Scientist: The target is the mitomycin resistance protein mcrB from Pseudomonadota: MMPEDSPQQGETGQQRAAGKPAAPDGHGGLASLRNIGKAALADFAVLEIQTIGQLAGQDADHLYLTLCQKTRQRHDPCVHDVFAAAIHQARTGEARNWWCFTPQRKARQQDGSFPVYSPGL

The starting design is a 71-residue minibinder: QDFFSFFSNKDEMFSQFEEMFPDLMSKGSYSEKDKAILKAMYAAMQEYKKTGDEKALKTFKELWRKFNVQP

Folding the sequences together gives this model.
């Protein structure tokens, strides 16, 4: 099921910046996730993801490729690390810094299993 | 989105790196190539804090982009 087209923006003066723990704002939702600031929320809006429940059902490879396809650009691979951390927190409640997912992503780049955006897909 | 748009200002960017650096340096899962980039970033950050030299800030950001992208 596709999320609705309307993006939801957190109204708080939220913690920003990938990797910094977000303080709970008492409202819940995507803006309360660790590593998730304004830029990541814009990415979720492009992906039509509006809630933690929707995020928990996602796959980081799919989100990364879909973002690249919808924006018609190859995003930096660290964006995948941010998505992986956010999905983990959505599924388990455990907040981890995004760089904890970097070594396994780099290993996948080296062994050829990391998703590659190709124009025209 | 540019990766650095995740940060509202330099202080927040440096704060994240200062959390990141000891964590990455202590873990065996990060490559020596990545650790070398992180050490160079640390040196560039310290130079910027000491001197205000904008070239050091530019170097710090370029090294972070390299870390984010390389396998």
């Amino acid at each position: 099921m596709m999320p609705e087209d309307s993006p939801q923006q957190g109204e708080t003066g939220q913690q920003r910046a990938a990797g910094k723990p977000a303080a709970p704002d008492g409202h819940g939702g995507l803006a309360s996730l660790r590593n998730i600031g304004k830029a990541a929320l814009a990415d979720f809006a492009v992906l039509e993801i509006q809630t933690i429940g929707q995020l928990a059902g996602q796959d980081a490879d799919h989100l990364y490729l879909t973002l690249c396809q919808k924006t018609r650009q190859r995003h930096d691979p660290c964006v995948h690390d941010v998505f992986a951390a956010a999905i983990h927190q959505a599924r388990t409640g455990e907040a981890r810094n995004w760089w904890c997912f970097t070594p396994q992503r780099k290993a996948r780049q080296q062994d050829g299993s990391f998703p590659v955006y190709s124009p025209g897909l | 989105q540019d990766f650095f748009s995740f940060f509202s200002n330099k202080d927040e960017m440096f704060s994240q790196f200062e959390e990141m650096f000891p964590d990455l340096m202590s873990k065996g899962s990060y490559s020596e190539k990545d650790k070398a980039i992180l050490k160079a970033m640390y040196a560039a950050m310290q130079e910027y804090k000491k001197t205000g030299d904008e070239k050091a800030l530019k170097t710090f950001k370029e090294l972070w982009r390299k870390f984010n992208v390389q396998p």

Where do they meet?

Colleague: The target's site is mostly helical. It includes a nonpolar patch of Ala39, Cys78, Val79 and Val82, flanked by acidic Asp43 and Asp76, and a stretch from Trp98 and Trp99 through Pro103 to Lys106 and Gln109. The binder brings three helices and their loops. Every structure and binding outcome here is computed, not measured.

Scientist: The first mutant changes the binder's loop residue Phe7 to Met, Gln16 to Ile and Glu19 to Asp in helix 1, and Phe67 to Met in helix 3. What happens?

Colleague: It is predicted to destabilize the complex greatly. Originally, Gln16 and Glu19 hydrogen-bond to target Trp98 and Asn97, and Phe67 rests against target Thr102 and Lys106. The mutant cannot be placed reliably, so contacts cannot single out a cause.

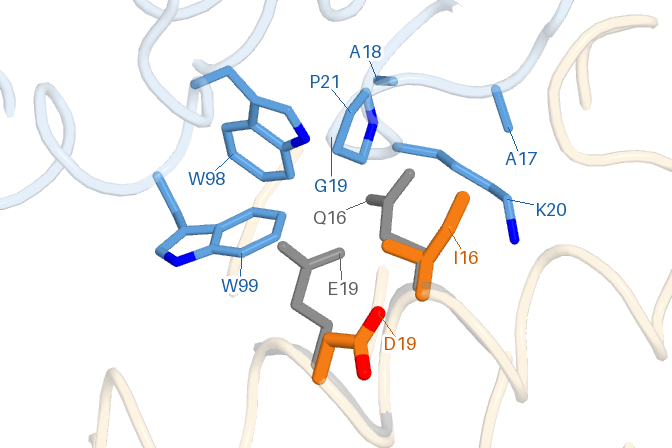
Gln16 to Ile and Glu19 to Asp, overlaid on the earlier pose near target Trp98 and Trp99, with old side chains gray, new ones orange and target residues blue. In every panel, a dashed line is a polar contact in that particular model; some don't hold up in repeat predictions, and the text doesn't count them.

Scientist: What about Phe6 to Tyr and Tyr30 to Phe, both in loops?

Colleague: This pair is predicted to stabilize the complex, giving the best design so far. Phe6 touched only target Ala39; in a shifted pose, Tyr6 also reaches Ala40, Val79 and Val82 and hydrogen-bonds to Asp43. A ring tipped with a hydroxyl plausibly suits this acid-edged nonpolar patch. Phe30 gives up a hydrogen bond to the target's Trp99 backbone but lies against Pro103 and Lys106. Both substitutions carry forward, their separate effects unknown.

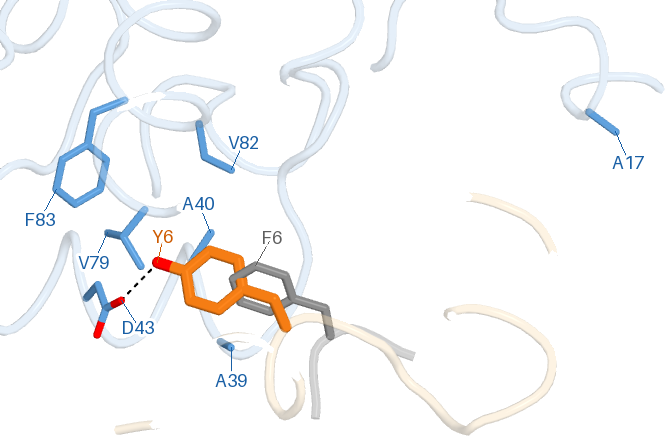
Phe6 to Tyr beside target Ala39, Asp43, Val79 and Val82.

Scientist: And Tyr6 to Leu with Phe30 to Lys?

Colleague: Strong destabilization is predicted. Leu6 only grazes target Ala39, and Lys30 makes no lasting contact. Leucine probably lacks the reach, while lysine may sit poorly beside the target's positive Lys106.

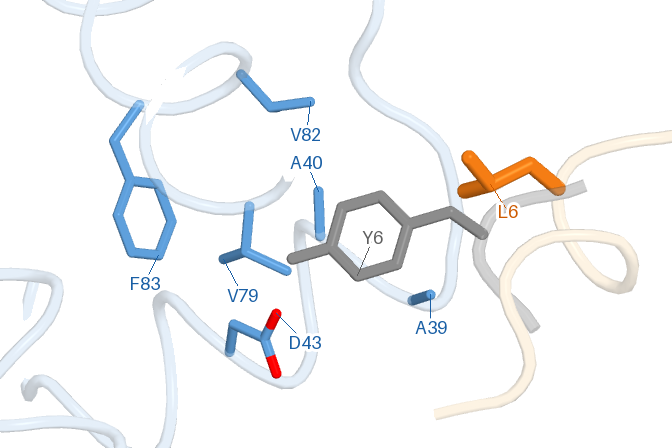
Tyr6 to Leu near target Ala39 and Asp43.

Scientist: How about Phe3 to Lys in the opening loop, with Asn68 to Thr in helix 3?

Colleague: These are predicted to destabilize the complex. Phe3 nestles among target Asp76, Cys78, Val79, Val82 and Trp98, a largely nonpolar surface that charged Lys3 abandons as the pose shifts. Thr68 trades a side-chain hydrogen bond with target Arg105 for one with Asp76.

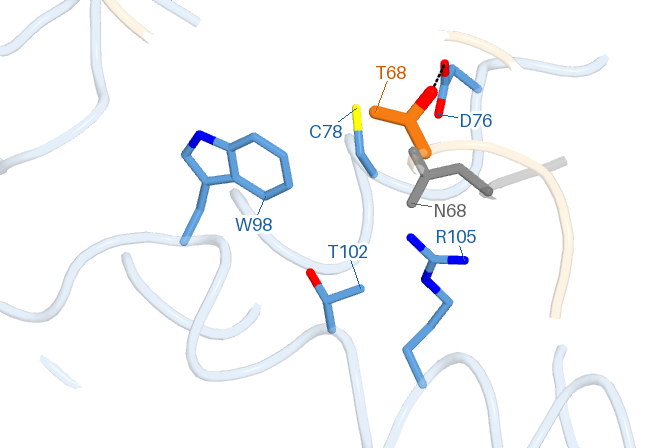
Asn68 to Thr with target Asp76, Cys78 and Arg105.

Scientist: What follows from Phe30 to Tyr, plus Val69 to Gln in the tail?

Colleague: The complex is predicted to be much less stable. Tyr30 keeps the same neighbours and Gln69 adds a hydrogen bond to target Asp76, so local contacts don't explain it. Farther away, binder Gln16 and Glu19 lose their packing against target Trp99, which may matter.

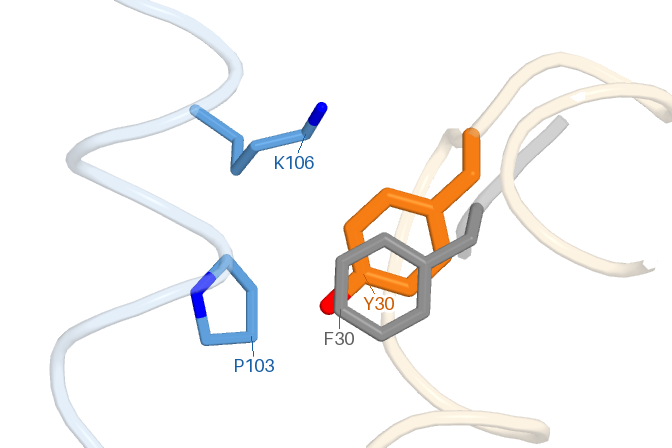
Phe30 to Tyr beside target Pro103 and Lys106.

Scientist: Consider Tyr6 to Phe with Gln16 to Ile.

Colleague: That mutant is predicted to destabilize the complex. Both positions retain some packing, but their hydrogen bonds to target Asp43 and Trp98 disappear. Nonpolar contact alone seems not to replace one or both of those bonds.

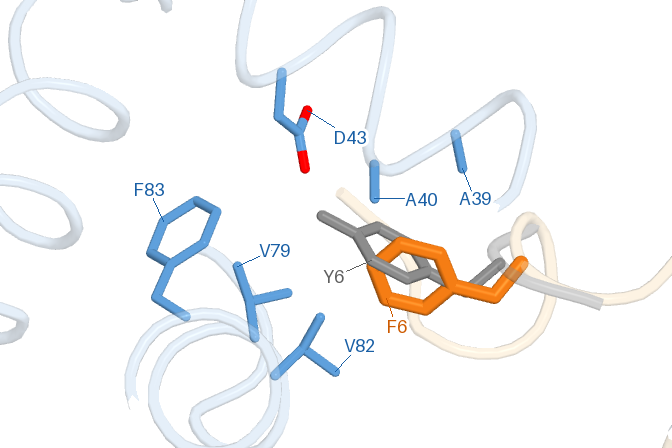
Tyr6 to Phe near target Ala39, Asp43 and Val79.

Scientist: What about Phe3 to Met and Tyr6 to Ile, with Met20 to Glu and Asp23 to Thr in helix 1?

Colleague: A large destabilization is predicted. The pose moves, leaving Met3 with only target Cys78 and Ile6 with only target Val82. Glu20 loses methionine's contact with target Trp98, and Thr23 loses aspartate's hydrogen bond to target Trp99. The damage may be shared across both patches.

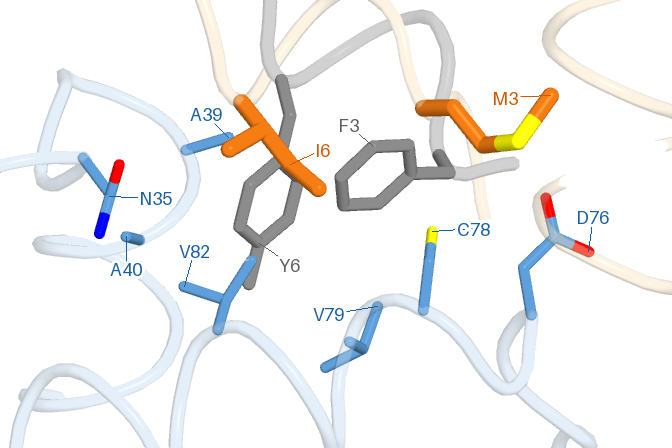
Tyr6 to Ile and Phe3 to Met with target Ala39, Cys78 and Val82.

Scientist: And Tyr6 to Phe and Phe30 to Leu, with Asp11 to Glu and Leu24 to Tyr in helix 1?

Colleague: Together they are predicted to destabilize the complex markedly. Tyr24 gains hydrogen bonds to target Thr102 and the Trp99 backbone, but Phe6 cannot bond to target Asp43, and Leu30 no longer reaches target Lys106. Position 11 stays off the interface. The new bonds apparently fail to offset the losses.

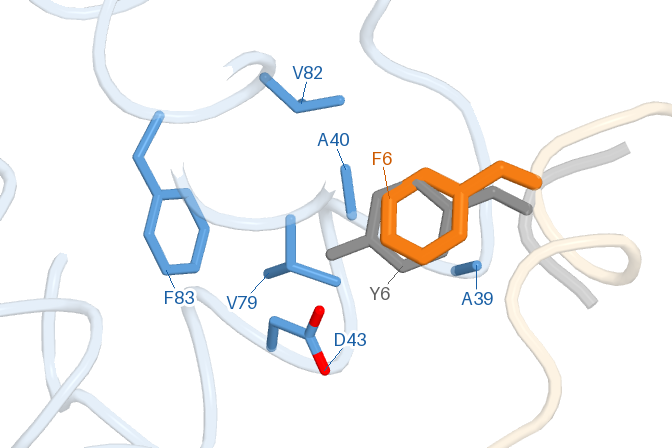
Tyr6 to Phe beside target Asp43, Val79 and Val82.

Scientist: How does Tyr6 to Arg fare with Val69 to Tyr?

Colleague: Predicted stability is about unchanged, and neither is kept. Arg6 covers less of the nonpolar patch but forms a salt bridge with target Asp43. Tyr69 lies along target Arg74 through Pro77 and bonds to the Asp76 backbone, where valine made only glancing contact. Either gain could compensate for the lost packing.

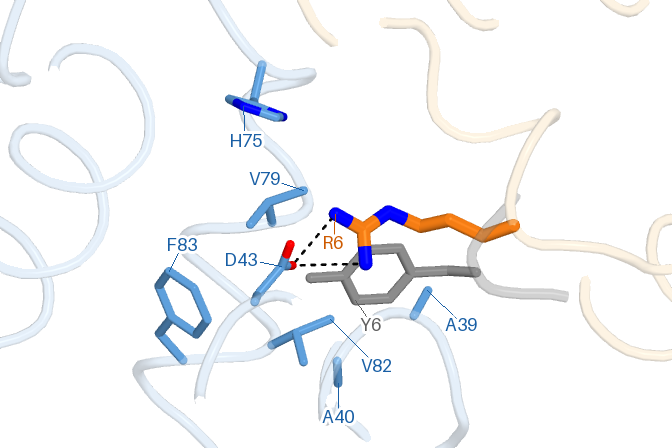
Tyr6 to Arg near target Ala39 and Asp43.

Scientist: Take Glu19 to Gln, Phe21 to Tyr and Met25 to Ile in helix 1, with Lys66 to Glu in helix 3.

Colleague: They are predicted to destabilize the complex severely. Gln19 lets go of target Asn97 and Trp99. The other three positions have no stable target contact before or after, so the interface offers only a partial explanation.

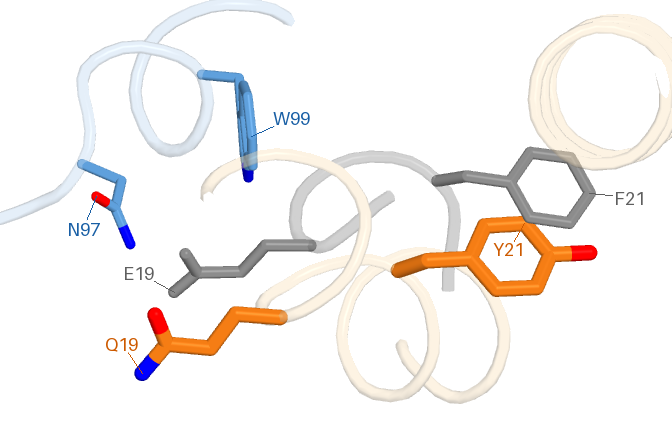
Glu19 to Gln and Phe21 to Tyr with target Asn97 and Trp99.

Scientist: What do Phe3 to Tyr and Glu19 to Asp do?

Colleague: Though chemically modest, they are predicted to destabilize the complex greatly. Tyr3 loses target Val79 and Val82, perhaps because its hydroxyl is unwelcome among nonpolar side chains. The shorter Asp19 still touches target Trp99 but no longer bonds to Asn97.

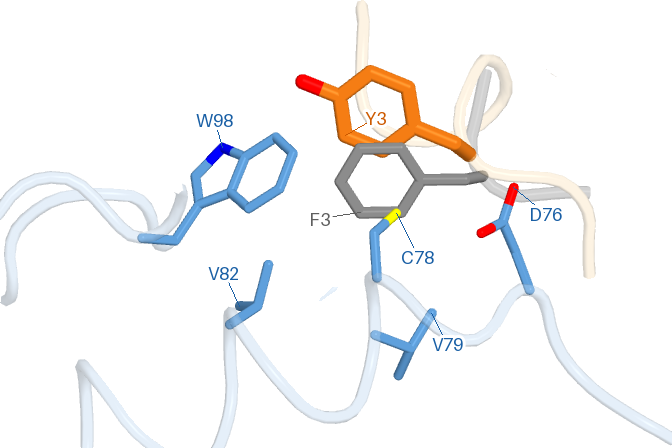
Phe3 to Tyr with target Cys78, Val79, Val82 and Trp98.

Scientist: And Phe3 to Ser with Phe67 to His?

Colleague: The prediction is a far less stable complex. Little Ser3 retains only target Cys78, and the pose shifts. His67 preserves phenylalanine's contacts with target Lys106, so the missing ring at position 3 is the likelier cause, though it isn't isolated.

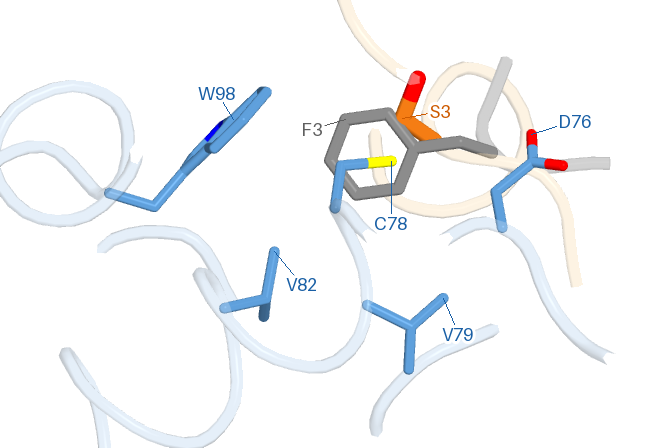
Phe3 to Ser near target Cys78 and Trp98.

Scientist: What about Asp53 to Ser in a loop, with Trp64 to Phe in helix 3?

Colleague: Little change in stability is predicted, so the best design so far stands. Phe64 loses tryptophan's hydrogen bond to target Asp76, but keeps Cys78 and Trp98 and adds Trp99 in a shifted pose. A smaller ring may suffice. Position 53 stays clear of the target.

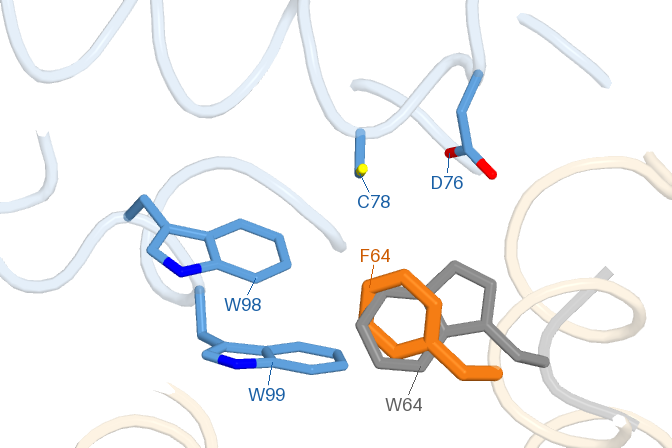
Trp64 to Phe with target Asp76, Cys78, Trp98 and Trp99.

Scientist: Suppose Trp64 to Phe comes with the loop substitutions Gln1 to Asn, Lys27 to Leu and Val69 to Ala.

Colleague: This is predicted neither to stabilize nor to destabilize the complex appreciably, and it isn't kept. Leu27 gains target Pro103 and Phe64 again adds target Trp99, while Asn1 loses a backbone bond to target Gln73 and Ala69 remains peripheral. The pose moves, with gains and losses seemingly balanced.

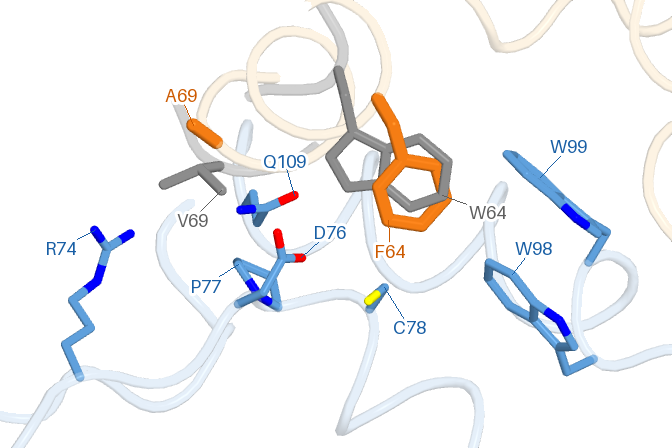
Trp64 to Phe and Val69 to Ala with target Arg74, Cys78, Trp98 and Gln109.

Scientist: How about Phe3 to Trp, Gln16 to Val, Glu19 to Gln and Asn68 to Phe?

Colleague: These are predicted to destabilize the complex sharply. Trp3 keeps phenylalanine's neighbours, and Phe68 gains packing against target Trp98 and Thr102. However, positions 16, 19 and 68 lose side-chain hydrogen bonds to target Trp98, Asn97 and Arg105, respectively. Added bulk may be a poor exchange for polar pairing.

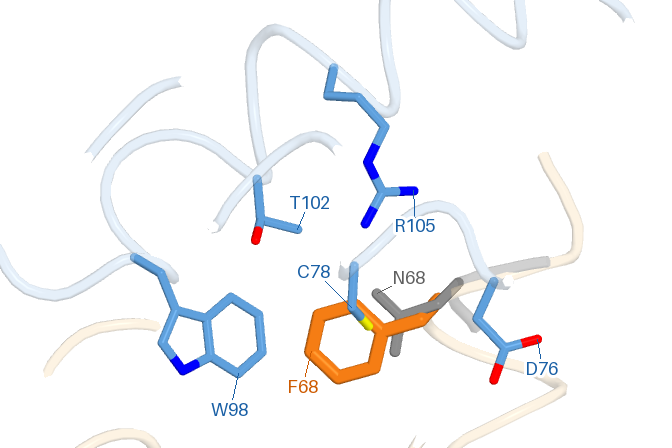
Asn68 to Phe beside target Trp98, Thr102 and Arg105.

Scientist: And Glu19 to Gln, loop residue Ser29 to Ile, Glu32 to Lys in helix 2, and Val69 to Ala?

Colleague: This combination is predicted to stabilize the complex, and all four carry forward into the best design so far. Ile29 settles against target Pro103, which serine only brushed, a plausible nonpolar match. Gln19 keeps target Trp99 without the Asn97 bond, Lys32 stays off the interface, and Ala69 skims target Gln109. Binder Gln70 also gains packing and a hydrogen bond with that glutamine. No single substitution can take the credit.

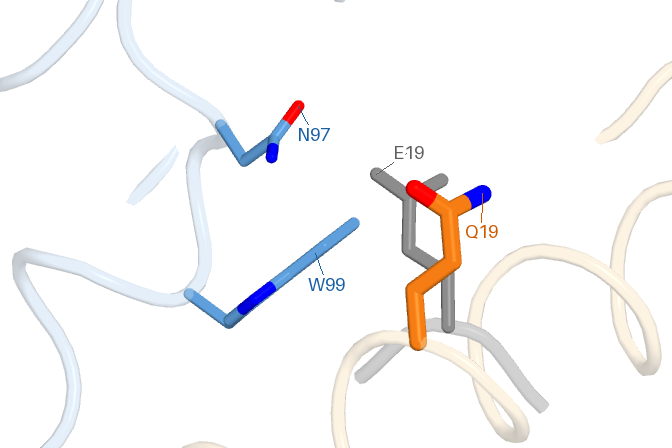
Glu19 to Gln near target Asn97 and Trp99.

Scientist: From there, what about Phe3 to Trp, Asp23 to Tyr, Leu24 to Gly and the terminal Pro71 to Asp?

Colleague: Substantial destabilization is predicted. Trp3 misses target Val79 and Val82, and Tyr23 packs more widely but loses the bond to target Trp99. Gly24 gives up target Pro103 and may loosen helix 1, while Asp71 leaves target Gln109 and Gln110.

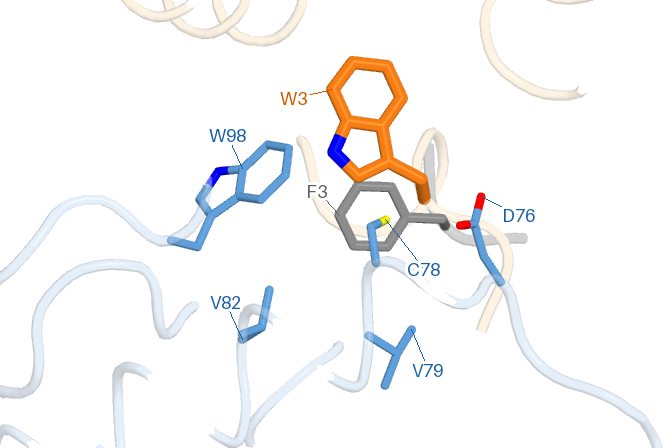
Phe3 to Trp with target Cys78, Val79, Val82 and Trp98.

Scientist: What happens with Lys35 to Val in helix 2 and Lys66 to Glu?

Colleague: The complex is predicted to be about as stable, and neither is retained. Neither position engages the target, before or after. With Glu19 to Gln also tolerated elsewhere, this hints that the earlier substitutions at binder Phe21 or Met25 were costly, although the backgrounds differ.

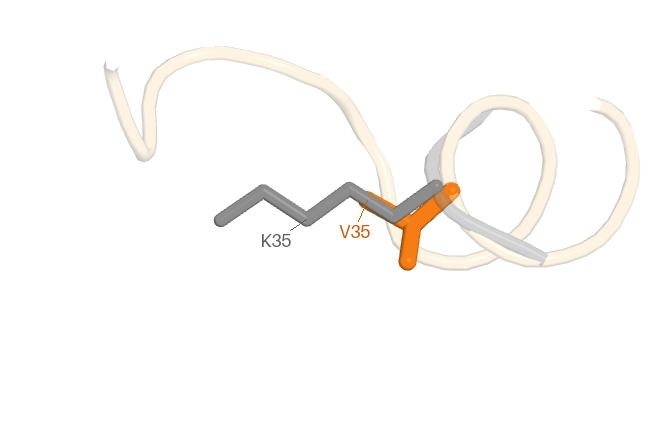
Lys35 to Val, with no target residue close enough to draw.

Scientist: And Lys27 to Leu with Gln70 to Asn in the tail?

Colleague: That pair is predicted to destabilize the complex. Leu27 makes fuller contact with target Pro103, but Asn70 loses the hydrogen bond to target Gln109 and only grazes it. Asparagine, one carbon shorter, may simply fall short.

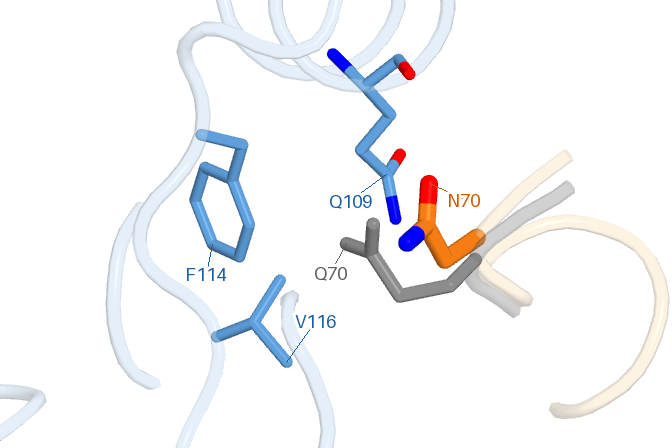
Gln70 to Asn near target Gln109 and Val116.

Scientist: Which design is best overall?

Colleague: It combines Phe6 to Tyr, Tyr30 to Phe, Glu19 to Gln, Ser29 to Ile, Glu32 to Lys and Val69 to Ala. Together these are predicted to stabilize the complex greatly relative to the start, with a confidently modelled interface. Its sequence is: QDFFSYFSNKDEMFSQFEQMFPDLMSKGIFSKKDKAILKAMYAAMQEYKKTGDEKALKTFKELWRKFNAQP

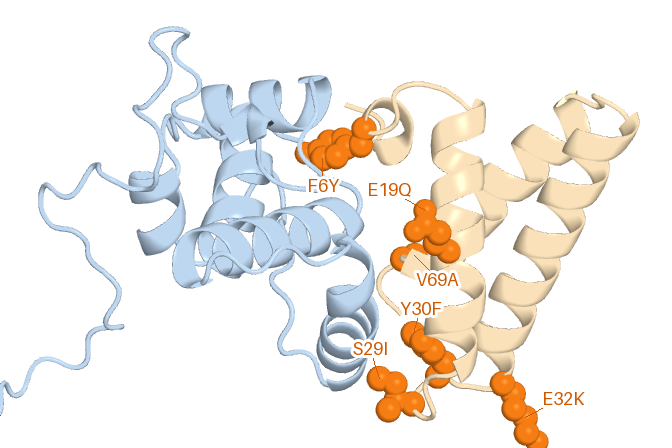
The whole final complex, target pale blue and binder pale orange, with side chains that differ from the start as orange spheres.

Scientist: So what does this target want from a binder?

Colleague: Since substitutions always came in groups, each preference is an inference. The predictions favor Phe3 against target Cys78, Val79, Val82 and Trp98, and Tyr6 covering the adjoining patch while bonding to target Asp43. Around target Trp98 and Trp99, they favor the binder's hydrogen-bonding Gln16 and Asp23, nonpolar Met20 and an aromatic ring at position 64. Target Pro103 suits nonpolar side chains at binder positions 24, 29 and 30, while binder Asn68 and Gln70 supply amides that reach target Arg105 and Gln109.

They disfavor replacing Phe3, even with another aromatic residue, leaving position 6 unable to pair with target Asp43, shortening Gln70, and exchanging several hydrogen bonds for nonpolar bulk.